Scientist: What surface does the binder cover on this thioredoxin domain-containing protein from Pseudomonadota?

The target sequence is MQVTPLSEFDFHPRLANNHGVSLVLFSAPGCGSCRVWLRLLEAFSSPLLQHCHVVDVQTATAVAREYDVFHLPSLFLFVNGKFHAPLHAEATPALLADAIREALAQPAHEEP

The starting minibinder is NRLAKRFYYMFLRARPLYEEGGDVEEMLEKLRYAVSSFSDEEIRQFIRFLKENFPGDEIAELIIKELEEILKRRQ

Modelled complex:
């Protein structure tokens, strides 16, 4: 999928206008596992996922703090502009698809 | 509450643009985009948040003026 960056300033308005399911990767330069995830997401496709974004925590520090991002990579799922859940998955297409499906079958978590 | 947390971090995002030699208009342009998805009531809540939590703050006053102007333009 195309992975569109989000900045401090377009994070909330872009996600609010996203129709369907959005996956957001929090990342930083020098994070090797973050690069693995980014490559995975660039090749990934699923009917369950309509939008994919990356946030650089070094430039979007206030957003990272807002979402209590203490570890990289961090993955969050949004549905119709609203926070849905953190995702915890190993970096394979099958395990990511399973994690998305399982998260969507559950009610939304409280936004951090 | 969660909305107050979002307002706090929006204010924190604006502060470095101004303090780091940034242009006031650049800060306000980014603010306008950031609140573009807000309802009128959410904008009023943001104004109240700034008045209650940052009284006399120069940056907060600039933001409040811009938010009030946005509300006028939406009428």
């Amino acid at each position: 999928m195309q992975v569109t960056p989000l900045s401090e300033f377009d994070f909330h308005p872009r996600l609010a206008n996203n129709h369907g399911v959005s996956l957001v990767l929090f990342s930083a330069p020098g994070c090797g596992s973050c690069r693995v995830w980014l490559r995975l997401l660039e090749a990934f496709s699923s009917p369950l996922l309509q939008h994919c974004h990356v946030v650089d925590v070094q430039t979007a520090t206030a957003v990272a703090r807002e979402y209590d991002v203490f570890h990289l990579p961090s993955l969050f799922l949004f549905v119709n502009g609203k926070f849905h859940a953190p995702l915890h998955a190993e970096a394979t297409p099958a395990l990511l698809a399973d994690a998305i499906r399982e998260a969507l079958a559950q009610p939304a978590h409280e936004e951090p | 509450n969660r909305l107050a947390k979002r307002f706090y971090y929006m204010f924190l995002r604006a502060r470095p643009l101004y303090e780091e030699g940034g242009d006031v208009e650049e800060m306000l342009e980014k603010l306008r985009y950031a609140v573009s998805s807000f309802s009128d009531e959410e904008i009023r809540q943001f104004i109240r948040f700034l008045k209650e939590n940052f009284p006399g703050d120069e940056i907060a006053e600039l933001i409040i003026k811009e938010l009030e102007e946005i509300l006028k333009r939406r009428q």

Colleague: An acidic patch and an adjoining hydrophobic spot. Binder helix 1 reaches the target's Glu66, Asp68 and Glu111, while helices 1 and 2 meet around its Phe9. Every structure and outcome here is computed, with no laboratory measurement behind it.

Scientist: Is p.Ser36Tyr in the binder enhancing, neutral or detrimental for predicted affinity?

Colleague: Strongly detrimental. Ser36 on helix 2 only grazes target Pro13, and the variant has no reliable docked position. A large ring may not fit there.

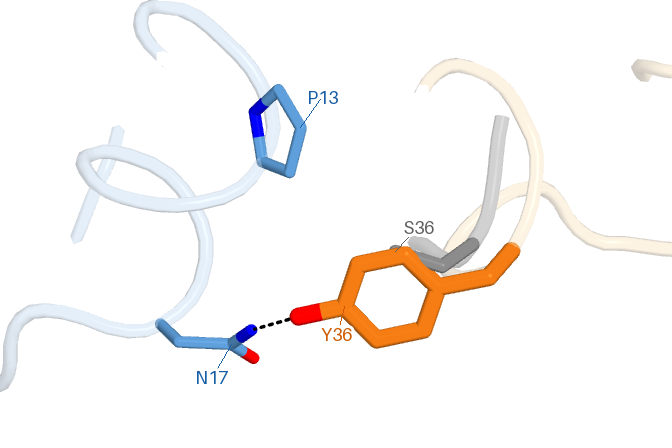
The p.Ser36Tyr site by target Pro13 and Asn17, with the old side chain gray, the new orange and target residues blue. In every panel, a dashed line is a polar contact in that particular model; the text goes by what most predictions agree on, which may be fewer bonds.

Scientist: Any penalty from p.Arg2His/p.Lys5Tyr/p.Ala34Tyr?

Colleague: Yes, a large predicted one. On helix 1, Arg2 forms salt bridges with target Glu66 and Glu111, and Lys5 with Asp68; Ala34 on helix 2 brushes Phe9 and Pro13. The variant cannot be placed confidently. Losing two positive charges probably matters, though the mutations aren't separated.

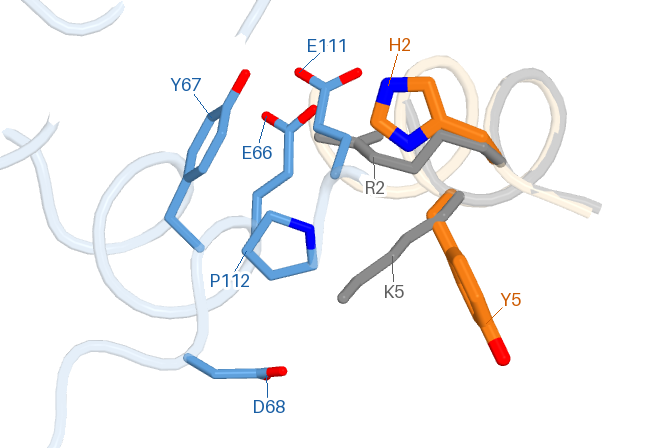
Mutations p.Arg2His/p.Lys5Tyr, overlaid on the parent's pose, near target Glu66, Asp68 and Glu111.

Scientist: Does p.Leu62Met damage binding?

Colleague: No, predicted binding is stable. Neither side chain keeps a target contact from helix 4. Binder Arg6 gains a hydrogen bond to target His12 without evident benefit, so we keep the parent, our best design so far.

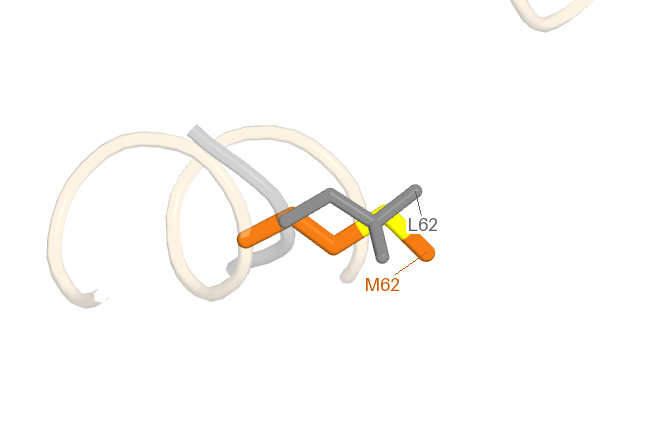
The p.Leu62Met site, with no target residue close enough to draw.

Scientist: Would p.Arg2Asn help or hurt?

Colleague: Hurt badly, the prediction says. Besides its salt bridges, Arg2 hydrogen-bonds to target Tyr67 and the Pro112 backbone. Short, neutral asparagine presumably cannot span that network, and this mutation alone leaves the docking uncertain.

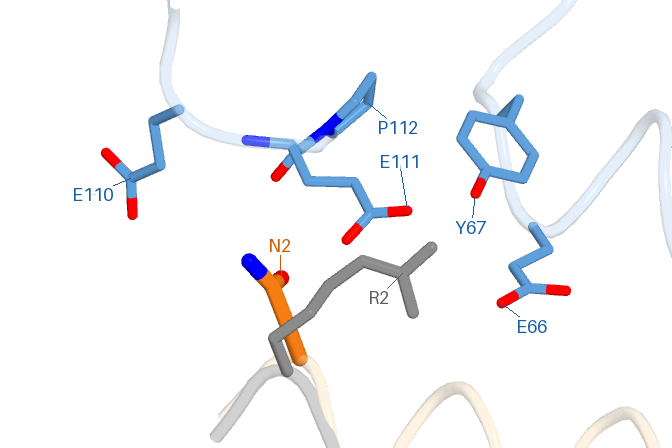
Mutation p.Arg2Asn, overlaid on the parent's pose, near target Glu66, Tyr67, Glu111 and Pro112.

Scientist: How would you classify p.Arg2Asp/p.Tyr33Lys/p.Ser37Ile?

Colleague: As highly detrimental in the model, with no dependable pose. Binder Tyr33 lies against target Phe9, Asp10 and Pro13, while the loop residue Ser37 skims Pro13 and Ala16. Aspartate at position 2 would face two glutamates, so repulsion is plausible, though the other mutations may contribute.

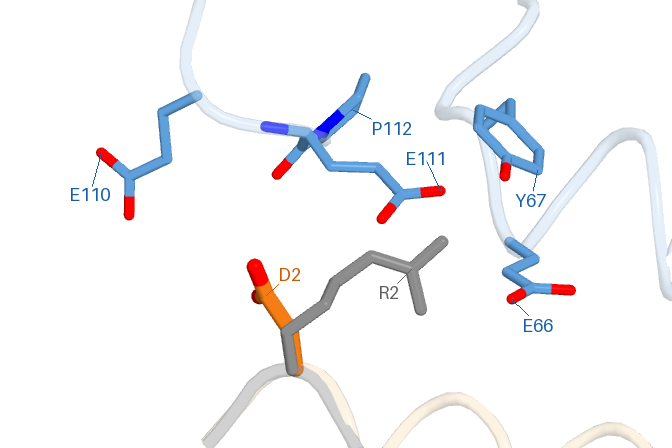
Mutation p.Arg2Asp, overlaid on the parent's pose, near target Glu66 and Glu111.

Scientist: Is there a cost to p.Tyr9Leu?

Colleague: Yes, a steep predicted cost. Binder Tyr9 on helix 1 rests across target Ala62, Arg65 and Glu66, and with leucine no convincing complex emerges. A broad, flat ring likely covers this helical surface better.

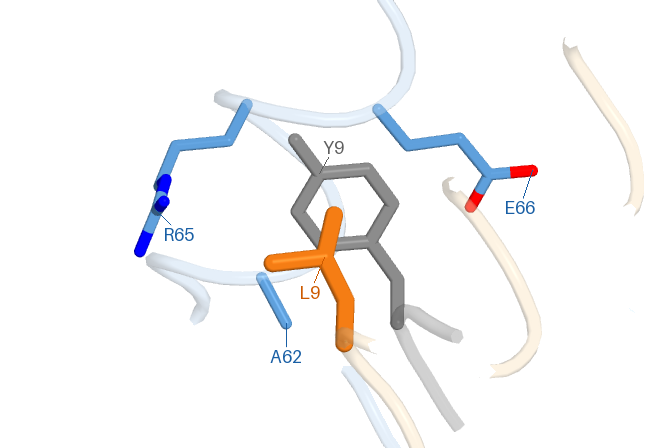
The p.Tyr9Leu site by target Ala62, Arg65 and Glu66.

Scientist: Does binding suffer with p.Pro16Arg/p.Ala34Met?

Colleague: No, predicted binding improves, and this becomes the parent. Pro16 has no lasting target contact, whereas Arg16 just reaches Glu8, Thr61 and Ala62. Met34 turns alanine's glancing touch into packing against target Phe9. Better hydrophobic coverage or removing proline from helix 1 could each contribute.

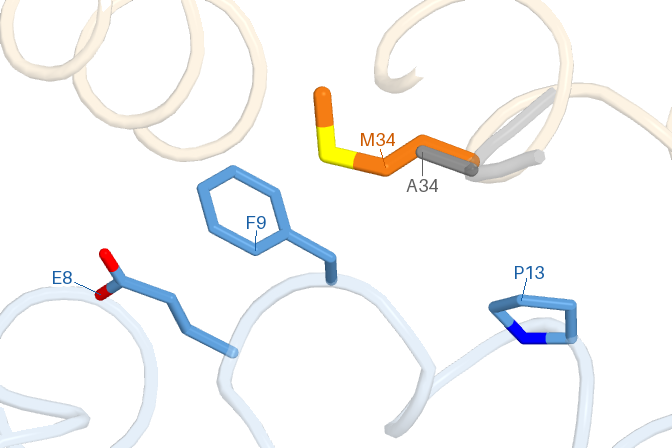
The p.Ala34Met site by target Glu8, Phe9 and Pro13.

Scientist: Is p.Tyr33Leu a help or a hindrance?

Colleague: A predicted help, so it is carried forward. Leucine keeps tyrosine's packing against target Phe9 and Asp10 but loses Pro13. The contacts don't explain the gain; perhaps a compact hydrophobic side chain sits more comfortably beside Phe9.

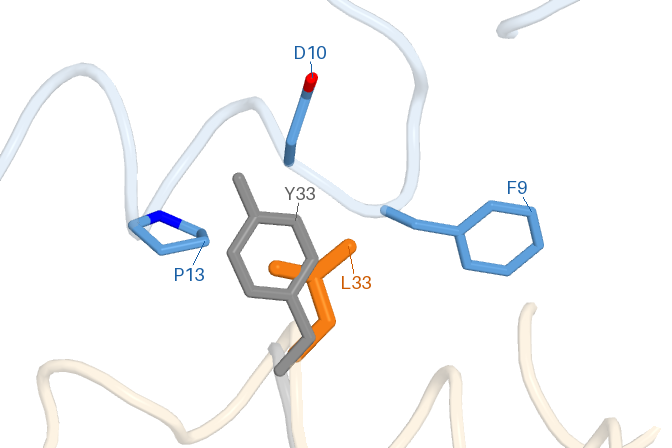
The p.Tyr33Leu site by target Phe9, Asp10 and Pro13.

Scientist: Where does p.Met10His/p.Met27Val fall?

Colleague: It is predicted to be very detrimental. Neither methionine, on helices 1 and 2 respectively, steadily touches the target. Nor does Val27, and His10 only brushes His12 and Glu66. Elsewhere, binder Arg13 loses its packing against target Val63, and Leu17 against Phe9. The methionines may help position the binder's helices.

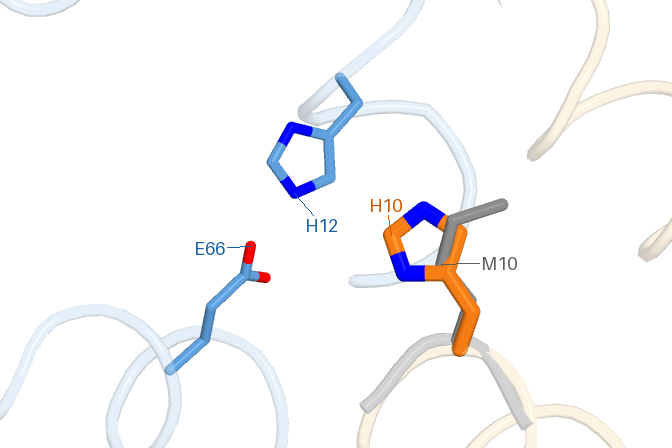
The p.Met10His site by target His12 and Glu66.

Scientist: Any penalty for p.Arg6Gln/p.Arg13Lys/p.Leu17Met?

Colleague: Yes, a heavy one is predicted, and the docking becomes unreliable. All three sit on helix 1. Arg6 lies against target His12 and pairs with Glu66 and Glu111. Arg13 contacts Glu8, Phe9, Ala62 and Val63 and also pairs with Glu66, while Leu17 meets Phe9. Neutralizing position 6 is one plausible cause.

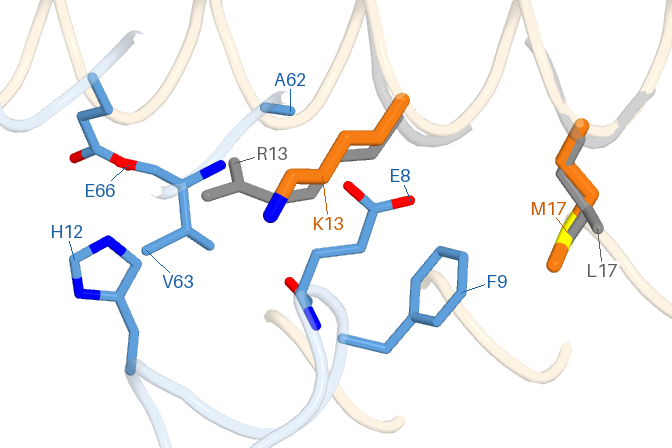
Mutations p.Arg13Lys/p.Leu17Met, overlaid on the parent's pose, near target Glu8, Phe9 and Glu66.

Scientist: Assess whether p.Arg6Asp/p.Arg13Met/p.Ser36Asn harms the interaction.

Colleague: It does; modelled binding suffers greatly, with no trustworthy pose. Both arginines that pair with target Glu66 are gone, and Asp6 would bring negative charge to the acidic patch. Asparagine's effect near target Pro13 can't be separated out.

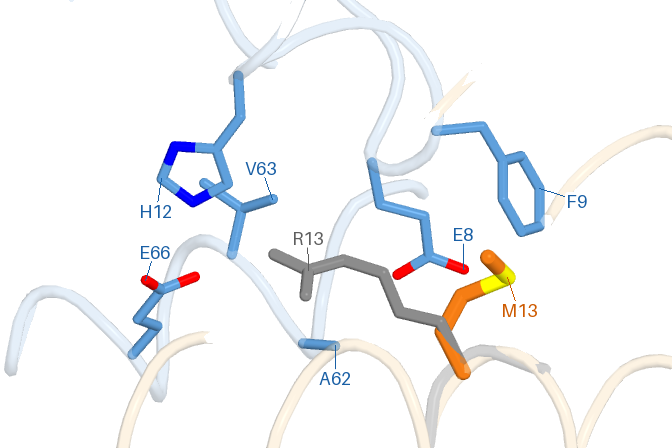
Mutation p.Arg13Met, overlaid on the parent's pose, near target Glu8, Phe9 and Glu66.

Scientist: Would p.Leu33Met/p.Ser36Tyr/p.Ser37Asp help or hurt?

Colleague: Hurt severely, by prediction, leaving the placement uncertain. In the parent, Leu33 meets target Phe9 and Asp10, Ser36 grazes Pro13, and Ser37 now packs against it. Tyr36 was already unfavorable alone in the starting design, so crowding there may be sufficient.

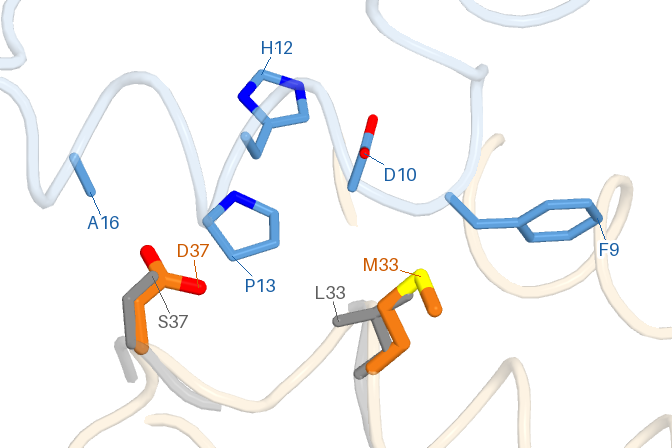
Mutations p.Leu33Met/p.Ser37Asp near target Phe9, Asp10 and Pro13.

Scientist: Is p.Arg13Ala/p.Val24Pro/p.Arg48Glu enhancing, neutral or detrimental?

Colleague: Strongly enhancing in the prediction, making it the new parent. Ala13 retains only packing against target Glu8, giving up arginine's backbone hydrogen bond there, its Glu66 salt bridge and its other packing. Positions 24 and 48, on helices 2 and 3, have no steady target contact before or after. Lost contacts don't explain a gain. Alanine may let the helix seat better, or the distant mutations may favor the fold, but evidently Arg13 is dispensable here.

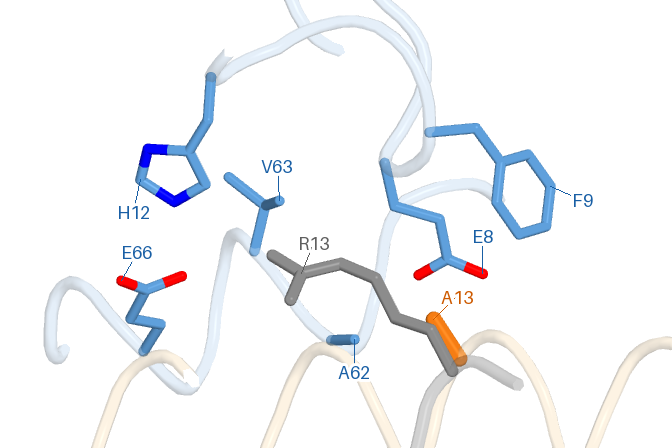
The p.Arg13Ala site by target Glu8, Phe9, Ala62 and Glu66.

Scientist: Does p.Arg6Ala carry a penalty?

Colleague: Yes, a major predicted one. Alanine can replace neither Arg6's salt bridges to target Glu66 and Glu111 nor its long reach to His12, and no confident complex forms. This variant isolates Arg6's importance.

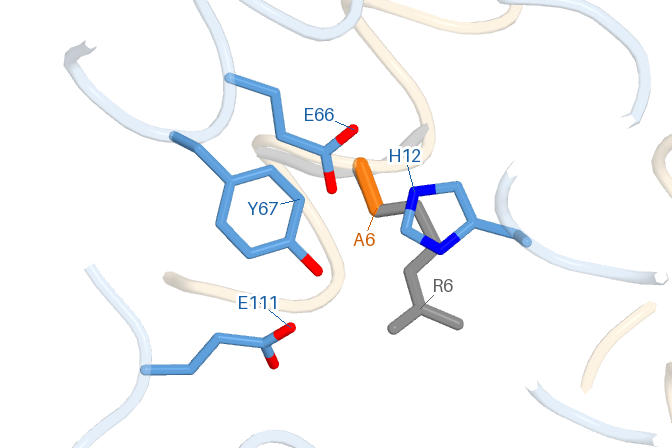
Mutation p.Arg6Ala, overlaid on the parent's pose, near target His12, Glu66 and Glu111.

Scientist: Does p.Arg6His damage binding?

Colleague: It does; predicted binding drops sharply. Histidine still packs against target His12, but both salt bridges vanish. Binder Arg2 also loses its packing against Glu66, and Leu33 its regained contact with Pro13. Shorter and mostly uncharged, histidine seems unable to hold the acidic patch.

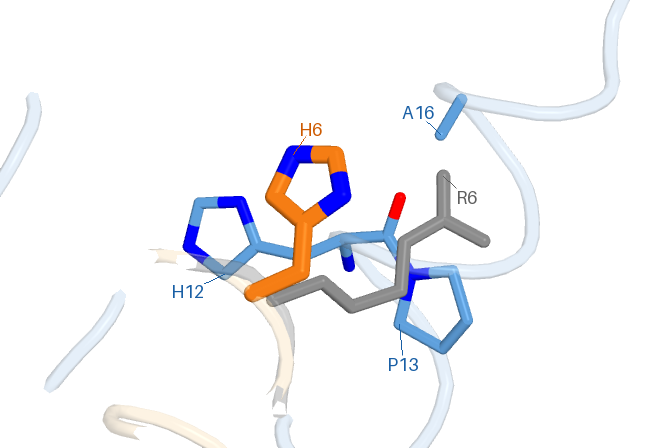
The p.Arg6His site, with the parent overlaid on the variant's pose, near target His12, Pro13 and Ala16.

Scientist: Is p.Arg6Glu/p.Leu17Tyr helpful or harmful?

Colleague: Very harmful in the model, with no settled pose. Glutamate would face the target glutamates that Arg6 pairs with. Tyrosine might also disturb Leu17's fit against target Phe9, but losing Arg6 could account for the result alone.

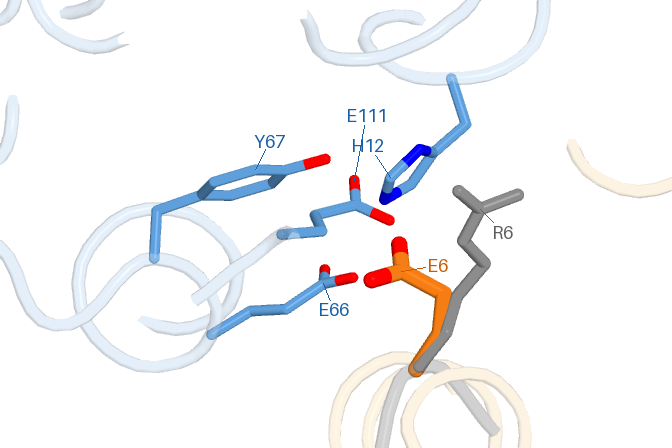
Mutation p.Arg6Glu, overlaid on the parent's pose, near target His12, Glu66 and Glu111.

Scientist: Which design is best overall?

Colleague: The one carrying p.Arg13Ala/p.Pro16Arg/p.Val24Pro/p.Tyr33Leu/p.Ala34Met/p.Arg48Glu. Its predicted interface is confident and far better than the starting one, with Arg16 now forming a salt bridge to target Glu8 and a hydrogen bond to Thr61.

Its sequence is NRLAKRFYYMFLAARRLYEEGGDPEEMLEKLRLMVSSFSDEEIRQFIEFLKENFPGDEIAELIIKELEEILKRRQ

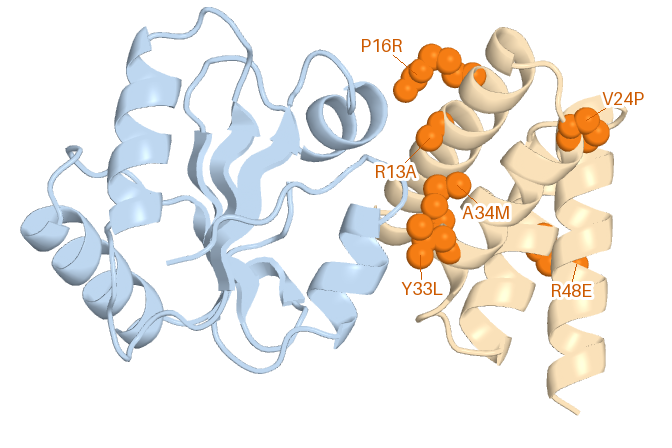
The final complex, target pale blue and binder pale orange, with side chains that differ from the start as orange spheres.

Scientist: So what does this target want from a binder?

Colleague: The predictions favor long, positive side chains at its acidic patch: binder Arg2 and Arg6 for Glu66 and Glu111, with Lys5 reaching Asp68. They favor aromatic Tyr9 across the target's Ala62–Glu66 stretch, and binder Leu17, Leu33 and Met34 around Phe9, joined by the chain of Lys30. Small Ala13 with Arg16 suits the surface near target Glu8, though neither was tried alone. They disfavor neutral or acidic replacements at binder positions 2 and 6, leucine at 9, tyrosine at 36, and replacing Met10 and Met27 together with histidine and valine.